# Mutating a minibinder against lipid-A-disaccharide synthase

The target was lipid-A-disaccharide synthase from Dictyoglomus.

Target sequence: MSKIYFLVNGPGEISGWLYPLIRWIKEFKPSWAESFSFNSIIVPCQFASGEEEKVLRSWNFFKEIIPSNKYWDLFKDRVKDENSVLFHIGGDLYFNFILSKRWNSIPIAYVEKYFWIEKFYKKVYTLRDIKLKNSIFVGDLRFDFLPKDAFADNNKIALFPGSRSYVLRFFIPFYLALVKELVKDFPDLNFTFFISPFVDERIVKDTLKKLQTLIKELPINFETLDDMNKLKGFLMAITLPGTNTLQLAYMKIPMMIILPLHKPDFIPLEGLANFLKGNLREKLIEFYLRKNPYLALPNQIYPGIVPEIVGKFQFREVLNYIKEILYNREKLKKINKIMEEKFNKDYLTSELIWKDLYYEILSKIT

Starting binder sequence: MSRLDLIEVDPERYRRTEKLFQKGVDWVLKSKPGITPEQAVEVFYREFEEAVKASDAPEDEILRLLAIIHRLKRKFLRRYRQ

Predicted structure:
């Protein structure tokens, strides 16, 4: 039986890119898939939650899941799986390439950016239109299988409190305070907290236990966002900047972005900048914002499409802004209309990948 | 004097590859107790060289990457030999 190994390293790659690829196989069940075992390799990542293996196992799809602490052990073996495919979704393109040659496997990649090493892969599927001889532009996997009926002019609001423990400990109480005030003027509202499947459940339970009295009579519930189809029938979302904001735009859900800069340790930064603290971290973020007026990807693509409240703000300012939006929902309907016009994808990236990969590679491995 | 020394090296590709090369050497040092830094450079270089030569990439791209890692091997060896 021939083998396909997916290399992934973080929550965004697993939930945003790998999940749609796997869902296509589960949904369409191509006959050739029965000739392959599907496996995953978790590449070590500084942004790892520690829950990656648990999430992958919950899909009940992979025959083998190689945990991150075993990744480097894979380089000790020569000619391990001669008719296997190593499919780079995440990690370091150079190390994944070297691994493929040690295993005598076929290196395949899905990439957002061009780093040159892609020319050494057998086939490259690109998120952006990059003109390489060995590549095909396929688009963004994050937008496959998104619900079509996600927006509704109703009373349901989605709340995204973030995925890091100290961010959750701030935003869960912050959102609860907002809900308590909002229901005074809007008693028919209902709120759903969407928690990343990469969050340790104990952190959420601990935070909620301390807040039981506050949440006792509030119209709220909690959901694990392990499937984007749980975002059906929402009036709007309130969220931090992040990968989910672009998916929300493609689902046509109006949103409001909030990020307090007076809590600079709550703001995740990439690389070495994430180790900066206090005033230095705050100044770096302020400098970045002067050069980049928007943090959320939908606003970077269509300037000003959704409200962003970023910086030193008071609870009352956020509350009053939300109330204005809810008193006159025409702003939300306008945002939804613009999203319908500008944030569209009418094909499955996963389908393009699997059909090309089968015809070019997998059909020749028997 | 290698024929690889005659191949022009793109500075941006060199800098990106150097970061990877350092990580690779560091990994070999951590994974093989008792190995010297010079030995770790040789081990990682050989693995990288073998992978590049075994690829289906265009010959000119293979030569350009080999030229980069050839120079990186010498740079790292000089750094550790003192």
């Amino acid at each position: 039986m021939s083998k396909i190994y997916f290399l992934v390293n973080g929550p965004g790659e697993i939930s945003g890119w790998l999940y749609p690829l796997i869902r296509w196989i589960k949904e369409f069940k191509p006959s050739w898939a029965e000739s392959f075992s599907f496996n995953s390799i978790i590449v070590p990542c500084q942004f790892a939650s520690g829950e990656e293996e648990k999430v992958l196992r919950s899909w009940n799809f992979f025959k083998e899941i190689i945990p991150s602490n075993k990744y480097w052990d894979l380089f000790k073996d020569r000619v391990k799986d001669e008719n296997s495919v190593l499919f780079h979704i995440g990690g370091d393109l150079y190390f994944n390439f070297i691994l493929s040659k040690r295993w005598n496997s076929i290196p395949i990649a899905y990439v957002e950016k061009y780093f040159w090493i892609e020319k050494f892969y057998k086939k490259v599927y690109t998120l952006r239109d990059i003109k390489l001889k060995n590549s095909i532009f396929v688009g963004d996997l994050r937008f496959d299988f998104l619900p079509k009926d996600a927006f509704a002019d109703n009373n349901k609001i989605a709340l995204f409190p973030g995925s890091r423990s100290y961010v959750l400990r701030f935003f869960i109480p912050f959102y609860l305070a907002l809900v308590k005030e909002l229901v005074k003027d809007f008693p028919d509202l209902n709120f759903t907290f969407f928690i990343s499947p990469f969050v340790d459940e104990r952190i959420v339970k601990d935070t909620l236990k301390k807040l039981q009295t506050l949440i006792k009579e509030l119209p709220i519930n909690f959901e694990t966002l392990d499937d984007m189809n749980k975002l059906k029938g929402f009036l709007m979302a309130i969220t931090l900047p992040g990968t989910n904001t672009l998916q929300l735009a493609y689902m046509k859900i109006p949103m409001m972005i909030i990020l307090p800069l007076h809590k600079p340790d709550f703001i995740p930064l990439e690389g070495l900048a994430n180790f900066l603290k206090g005033n230095l971290r705050e100044k770096l973020i302020e400098f970045y914002l002067r050069k980049n007026p928007y943090l959320a990807l939908p606003n970077q693509i269509y300037p000003g499409i959704v409200p962003e409240i970023v910086g030193k703000f008071q609870f009352r300012e956020v509350l009053n802004y939300i109330k204005e939006i809810l008193y006159n929902r025409e702003k939300l309907k306008k945002i939804n209309k613009i999203m319908e016009e500008k944030f569209n994808k009418d094909y499955l990236t996963s389908e393009l990948i699997w059909k090309d990969l089968y015809y070019e590679i997998l059909s020749k491995i028997t | 004097m290698s024929r690889l020394d005659l191949i022009e090296v793109d500075p941006e590709r060199y800098r990106r590859t150097e970061k990877l090369f350092q990580k690779g050497v560091d990994w070999v040092l951590k994974s093989k107790p008792g190995i010297t830094p010079e030995q770790a450079v040789e081990v990682f270089y050989r693995e990288f060289e073998e992978a590049v030569k075994a690829s289906d990439a265009p010959e000119d791209e293979i030569l350009r990457l080999l030229a980069i890692i050839h120079r990186l091997k010498r740079k790292f060896l000089r750094r550790y030999r003192q």

All complexes were modeled, and the binding outcomes drawn from them were predictions rather than measurements.

## 1. Serine 55 to phenylalanine and alanine 57 to tryptophan

Mutating binder serine 55 to phenylalanine and alanine 57 to tryptophan gave a large predicted loss against the starting design, which remained the template, the best design so far. Both residues lay in a loop, with Ser55 against target Phe97 and Phe120 and Ala57 against Phe120. The mutant could not be placed reliably on the target. The bulky rings may have lacked room, though their effects were not separated.

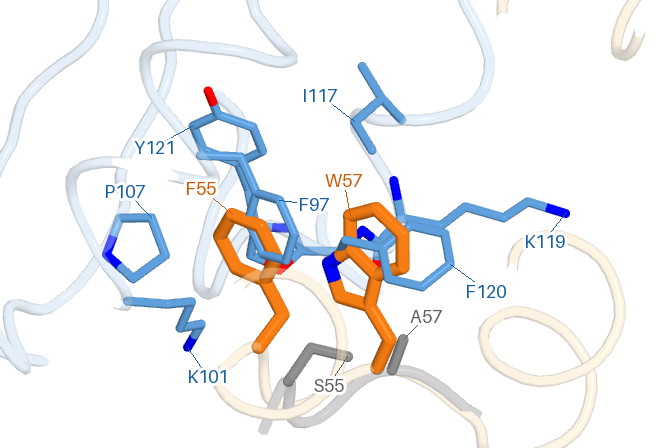
Serine 55 to phenylalanine and alanine 57 to tryptophan, laid onto the template's pose near target Phe97 and Phe120, with old side chains gray, new ones orange and target residues blue. Only one of the repeated predictions is pictured each time, with dashes for its possible hydrogen bonds; some don't hold up in repeat predictions, and the text doesn't count them.

## 2. Arginine 64 to tyrosine and leucine 65 to serine

The mutant with arginine 64 to tyrosine and leucine 65 to serine, both in helix 4, greatly underperformed the template in silico. Binder Arg64 had only grazed target Trp116, whereas Leu65 had rested against Trp116 and Phe120. No dependable complex emerged. Putting a small polar residue where leucine had covered aromatic rings seemed the likelier cause, but tyrosine could have contributed.

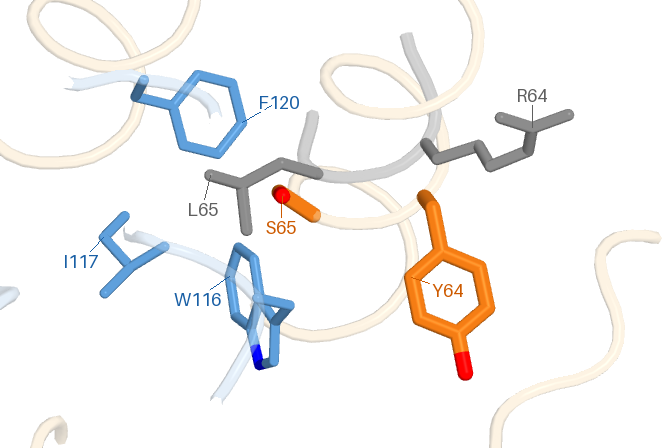
Arginine 64 to tyrosine and leucine 65 to serine beside target Trp116, Ile117 and Phe120.

## 3. Glutamate 61 to aspartate

With glutamate 61 to aspartate in helix 4, the binder was predicted to bind far more tightly, and this mutant became the template. Like Glu61, Asp61 hydrogen-bonded to target Trp116, formed a salt bridge with Lys119, and lay against Lys119 and Phe120. The contacts therefore did not explain the gain. Aspartate, shorter by one methylene, may have held the same partners with less flexibility to give up.

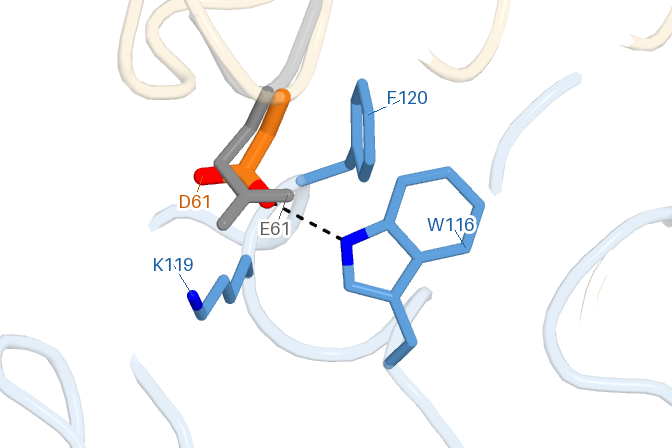
Glutamate 61 to aspartate among target Trp116, Lys119 and Phe120.

## 4. Lysine 23 to asparagine and glutamate 47 to aspartate

Changing lysine 23 to asparagine and glutamate 47 to aspartate made the design much less likely to bind, by the model. In the template, Lys23 of helix 2 lay against target Phe95, and Glu47 of helix 3 formed salt bridges with target Arg78 and Arg102. The mutant's position on the target was uncertain. Either shorter side chain might have fallen out of reach of its partners.

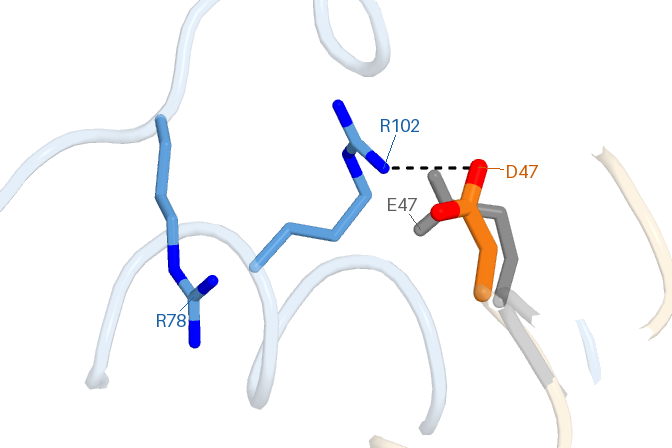
Glutamate 47 to aspartate near target Arg78 and Arg102.

## 5. Glutamate 50 to aspartate and valine 52 to tyrosine

A large predicted loss followed glutamate 50 to aspartate and valine 52 to tyrosine in helix 3. Val52 had only brushed target Phe97 and Phe120, while Tyr52 hydrogen-bonded to the backbone of target Tyr94 and nestled among Tyr94, Phe97, Ile98, Ile117 and Phe120. Binder Thr17 gained packing and a hydrogen bond with target Tyr94, and binder Leu65 reached target Ile117.

However, the salt bridges from binder positions 47 and 50 to target Arg78 disappeared. Binder Ala51 also left target Phe97, and binder Asp61 lost its hydrogen bond to target Trp116. The added packing apparently did not repay these losses.

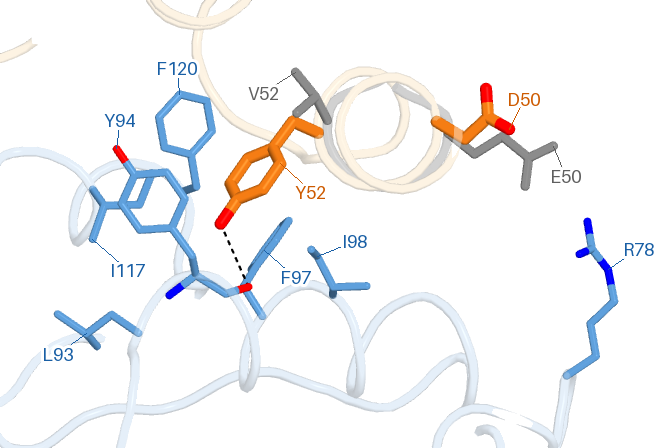
Glutamate 50 to aspartate and valine 52 to tyrosine with target Arg78, Tyr94, Phe97 and Phe120.

## 6. Alanine 57 to tryptophan

On its own, alanine 57 to tryptophan produced a mutant predicted to bind far more weakly. The loop alanine's methyl group had sat against target Phe120, and with tryptophan no convincing bound arrangement was found. This suggested a space too tight for an indole ring, which could also have accounted for mutant 1.

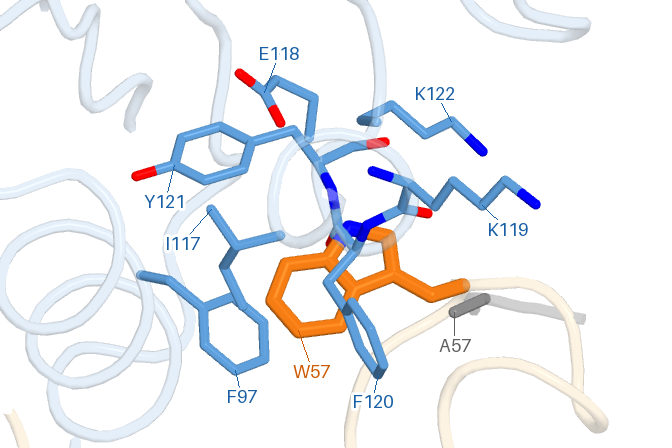
Alanine 57 to tryptophan, laid onto the template's pose near target Phe97, Lys119 and Phe120.

## 7. Glutamate 47 to isoleucine and isoleucine 69 to tyrosine

Combining glutamate 47 to isoleucine with isoleucine 69 to tyrosine brought a steep predicted loss. Ile47 could not keep the salt bridges to target Arg78 and Arg102 and merely skimmed Ile98 and Arg102. In binder helix 4, Ile69 had made no lasting contact, and Tyr69 scarcely reached target Tyr94.

Binder Ser55 gained packing against target Phe120, but binder Leu20 left target Phe95, binder Glu50 lost its salt bridge to target Arg78, and binder Asp61 lost its hydrogen bond to target Trp116. Removing an acid that faced arginines was a plausible cause, though it was not tested alone.

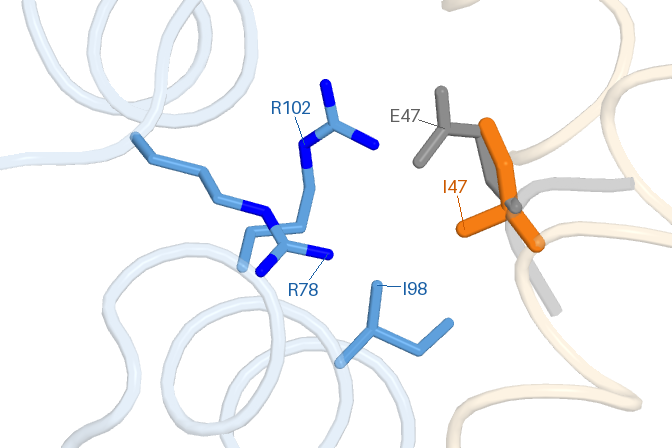
Glutamate 47 to isoleucine beside target Arg78, Ile98 and Arg102.

## 8. Phenylalanine 48 to leucine and alanine 51 to serine

By the model, phenylalanine 48 to leucine with alanine 51 to serine left binding much less likely. These helix 3 residues had covered a largely hydrophobic target helix, Phe48 meeting its Tyr94 and Ile98, and Ala51 its Phe97, Ile98 and Lys101. The mutant had no trustworthy placement. Leucine may have filled less of the space, or serine may have buried an unpaired hydroxyl.

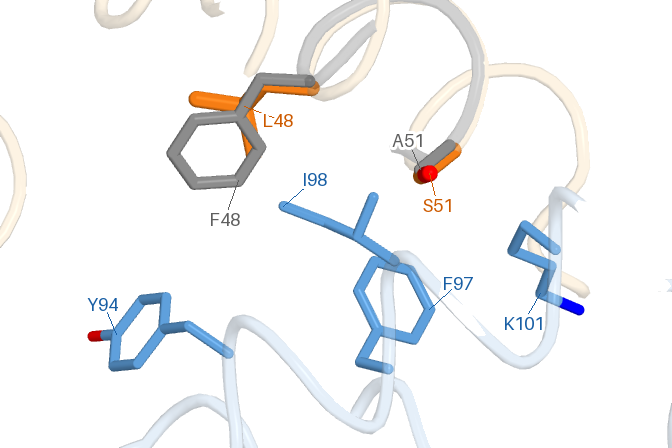
Phenylalanine 48 to leucine and alanine 51 to serine, laid onto the template's pose by target Tyr94, Phe97, Ile98 and Lys101.

## 9. Glutamate 47 to aspartate and alanine 51 to isoleucine

The pairing of glutamate 47 to aspartate and alanine 51 to isoleucine underperformed in silico by a wide margin. Its complex was too uncertain for new contacts to be read. Branched isoleucine could have crowded alanine's site against target Phe97, Ile98 and Lys101, while aspartate could have strained the salt bridges to target Arg78 and Arg102.

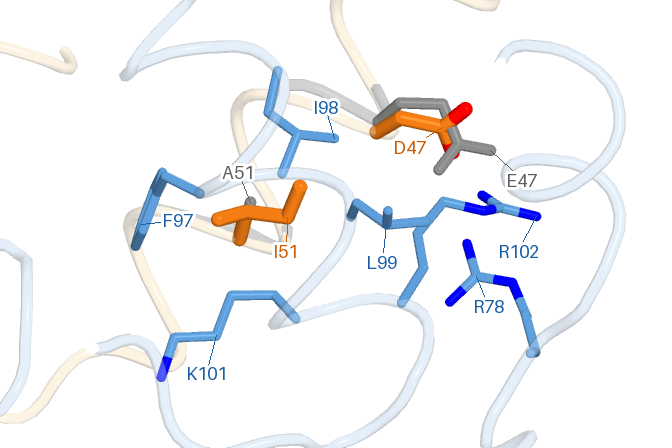
Glutamate 47 to aspartate and alanine 51 to isoleucine, laid onto the template's pose near target Arg78, Ile98, Lys101 and Arg102.

## 10. Phenylalanine 44 to leucine and alanine 57 to phenylalanine

Much weaker binding was predicted for phenylalanine 44 to leucine with alanine 57 to phenylalanine. Binder Phe44, in helix 3, had covered target Phe95 and Ile98, and binder Ala57 had met target Phe120. The model settled on no reliable complex. Crowding at position 57 would have been consistent with mutant 6, although losing the Phe44 ring may also have mattered.

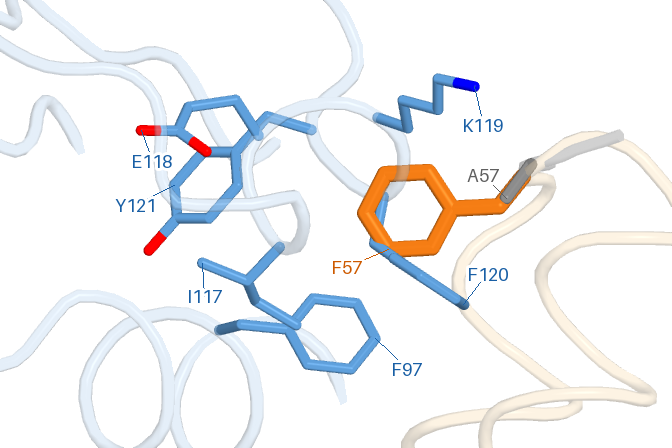
Alanine 57 to phenylalanine, laid onto the template's pose near target Phe97, Ile117 and Phe120.

## 11. Threonine 17 to tyrosine and leucine 20 to valine

In helix 2, threonine 17 to tyrosine and leucine 20 to valine led to a large predicted loss. Thr17 had lightly touched target Tyr94, whereas Tyr17 leaned on target Trp116. Val20 kept leucine's contact with target Tyr94 but not with Phe95. Elsewhere, binder Ser55 gained packing against target Phe120, and binder Glu47 lost its salt bridge to target Arg78. These distant changes suggested that the binder had shifted in its site.

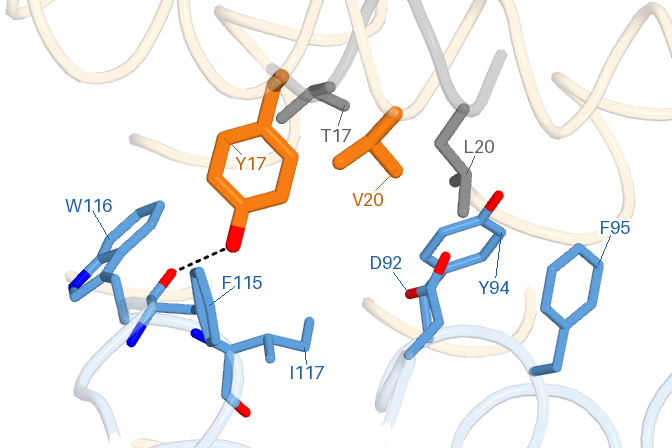
Threonine 17 to tyrosine and leucine 20 to valine with target Tyr94, Phe95 and Trp116.

## 12. Arginine 13 to phenylalanine

The helix 2 mutation arginine 13 to phenylalanine fell far short of the template in silico. Both side chains lay against target Trp116, and the mutation removed a positive charge that had been near target Lys119 in the starting design. Binder Val52 and Ser55 gained packing against target Phe120, but binder Asp61 lost its hydrogen bond to target Trp116. As in mutants 5 and 7, that bond may have been worth more than the added packing.

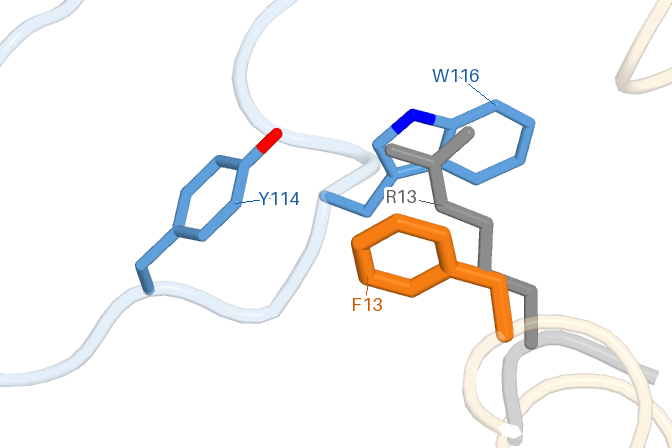
Arginine 13 to phenylalanine beside target Tyr114 and Trp116.

## 13. Leucine 20 to serine and isoleucine 62 to lysine

The mutant with leucine 20 to serine and isoleucine 62 to lysine greatly outperformed the template in silico and replaced it, retaining Asp61. Leu20 had rested against target Tyr94 and Phe95. Ser20 gave up Phe95, stayed against Tyr94 and hydrogen-bonded to target Asp92. One helical turn away, binder Thr17 gained packing and a hydrogen bond with target Tyr94.

In helix 4, Lys62 only grazed target Phe120, as Ile62 had. The contacts thus pointed toward serine, whose small hydroxyl-bearing side chain suited a nearby carboxylate, but neither mutation was tested alone.

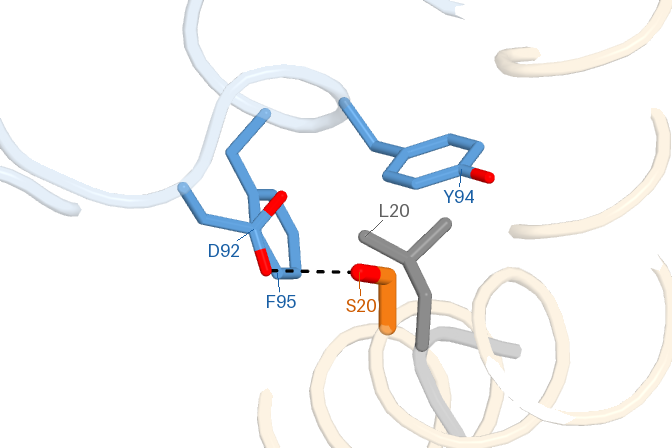
Leucine 20 to serine near target Asp92, Tyr94 and Phe95.

## 14. Glutamate 50 to isoleucine

Mutating glutamate 50 to isoleucine left predicted binding about the same, and the template kept its glutamate. Although this helix 3 residue had paired with target Arg78 in earlier templates, it made no persistent contact in the current one, and neither did Ile50. The position appeared to contribute little in this background.

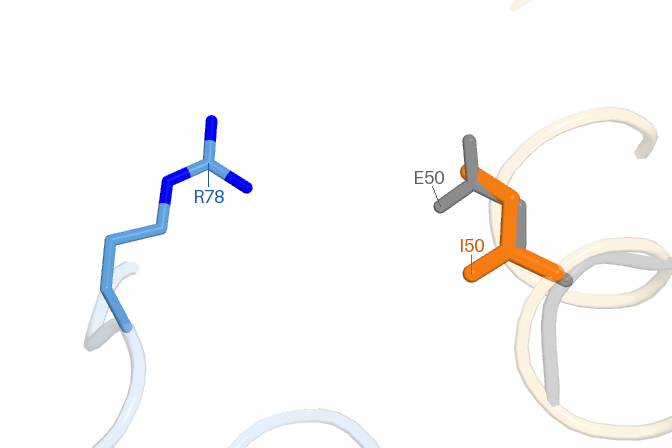
Glutamate 50 to isoleucine with target Arg78.

## 15. Alanine 51 to glycine and aspartate 61 to glutamate

Alanine 51 to glycine together with aspartate 61 to glutamate was predicted to weaken binding greatly, so neither was kept. Binder Ala51 had fitted against target Phe97, Ile98 and Lys101, and binder Asp61 had engaged target Trp116, Lys119 and Phe120. No credible placement was obtained. Restoring glutamate reversed the favorable change of mutant 3, while glycine removed a packing methyl group and may have loosened helix 3.

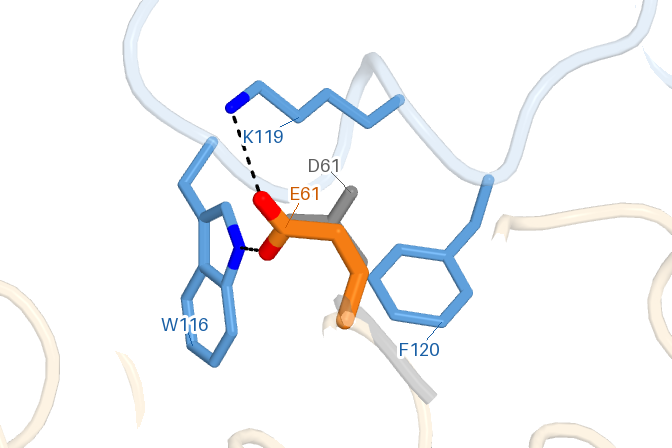
Aspartate 61 to glutamate among target Trp116, Lys119 and Phe120.

## The best design and what the predictions favored

Mutant 13 was the best overall, carrying leucine 20 to serine, glutamate 61 to aspartate and isoleucine 62 to lysine. Its interface was modeled with confidence, and it was predicted to bind far more tightly than the starting design.

Final binder sequence: MSRLDLIEVDPERYRRTEKSFQKGVDWVLKSKPGITPEQAVEVFYREFEEAVKASDAPEDDKLRLLAIIHRLKRKFLRRYRQ

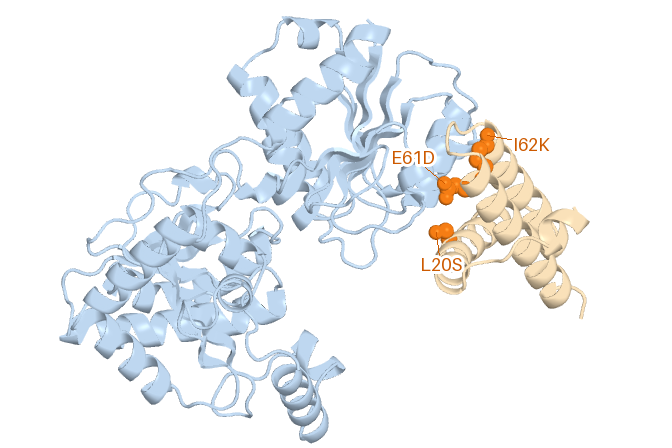
The whole final complex, with the target pale blue, the binder pale orange and the side chains that differ from the start as orange spheres.

The predictions favored a binder that covered the target's aromatic surface with closely fitting nonpolar groups. Binder Phe44 and Phe48 lay over target Tyr94, Phe95 and Ile98, and binder Leu65 over target Trp116 and Phe120. Binder Arg13, Arg64 and Ile68 also flanked target Trp116, and binder Lys23 met target Phe95. Binder Trp27, on target Trp72 and Phe75, and binder Arg16, on target Phe115, were never varied.

Around that surface, the model preferred well-matched polar partners. The clearest was aspartate rather than glutamate at binder position 61, facing target Trp116 and Lys119. Paired mutations gave less direct support to glutamate at 47, facing target Arg102, and to small hydroxyl side chains at 17 and 20, facing target Tyr94 and Asp92. Position 50 tolerated isoleucine.

The predictions argued against tryptophan at binder position 57 and phenylalanine at 13, each tested alone. Double mutants also cautioned against replacing binder Ala51 or shrinking Phe44, Phe48 or Leu65. Overall, they favored keeping alanine at the close approaches of positions 51 and 57, and avoiding added aromatic bulk that came at the expense of existing hydrogen bonds and salt bridges.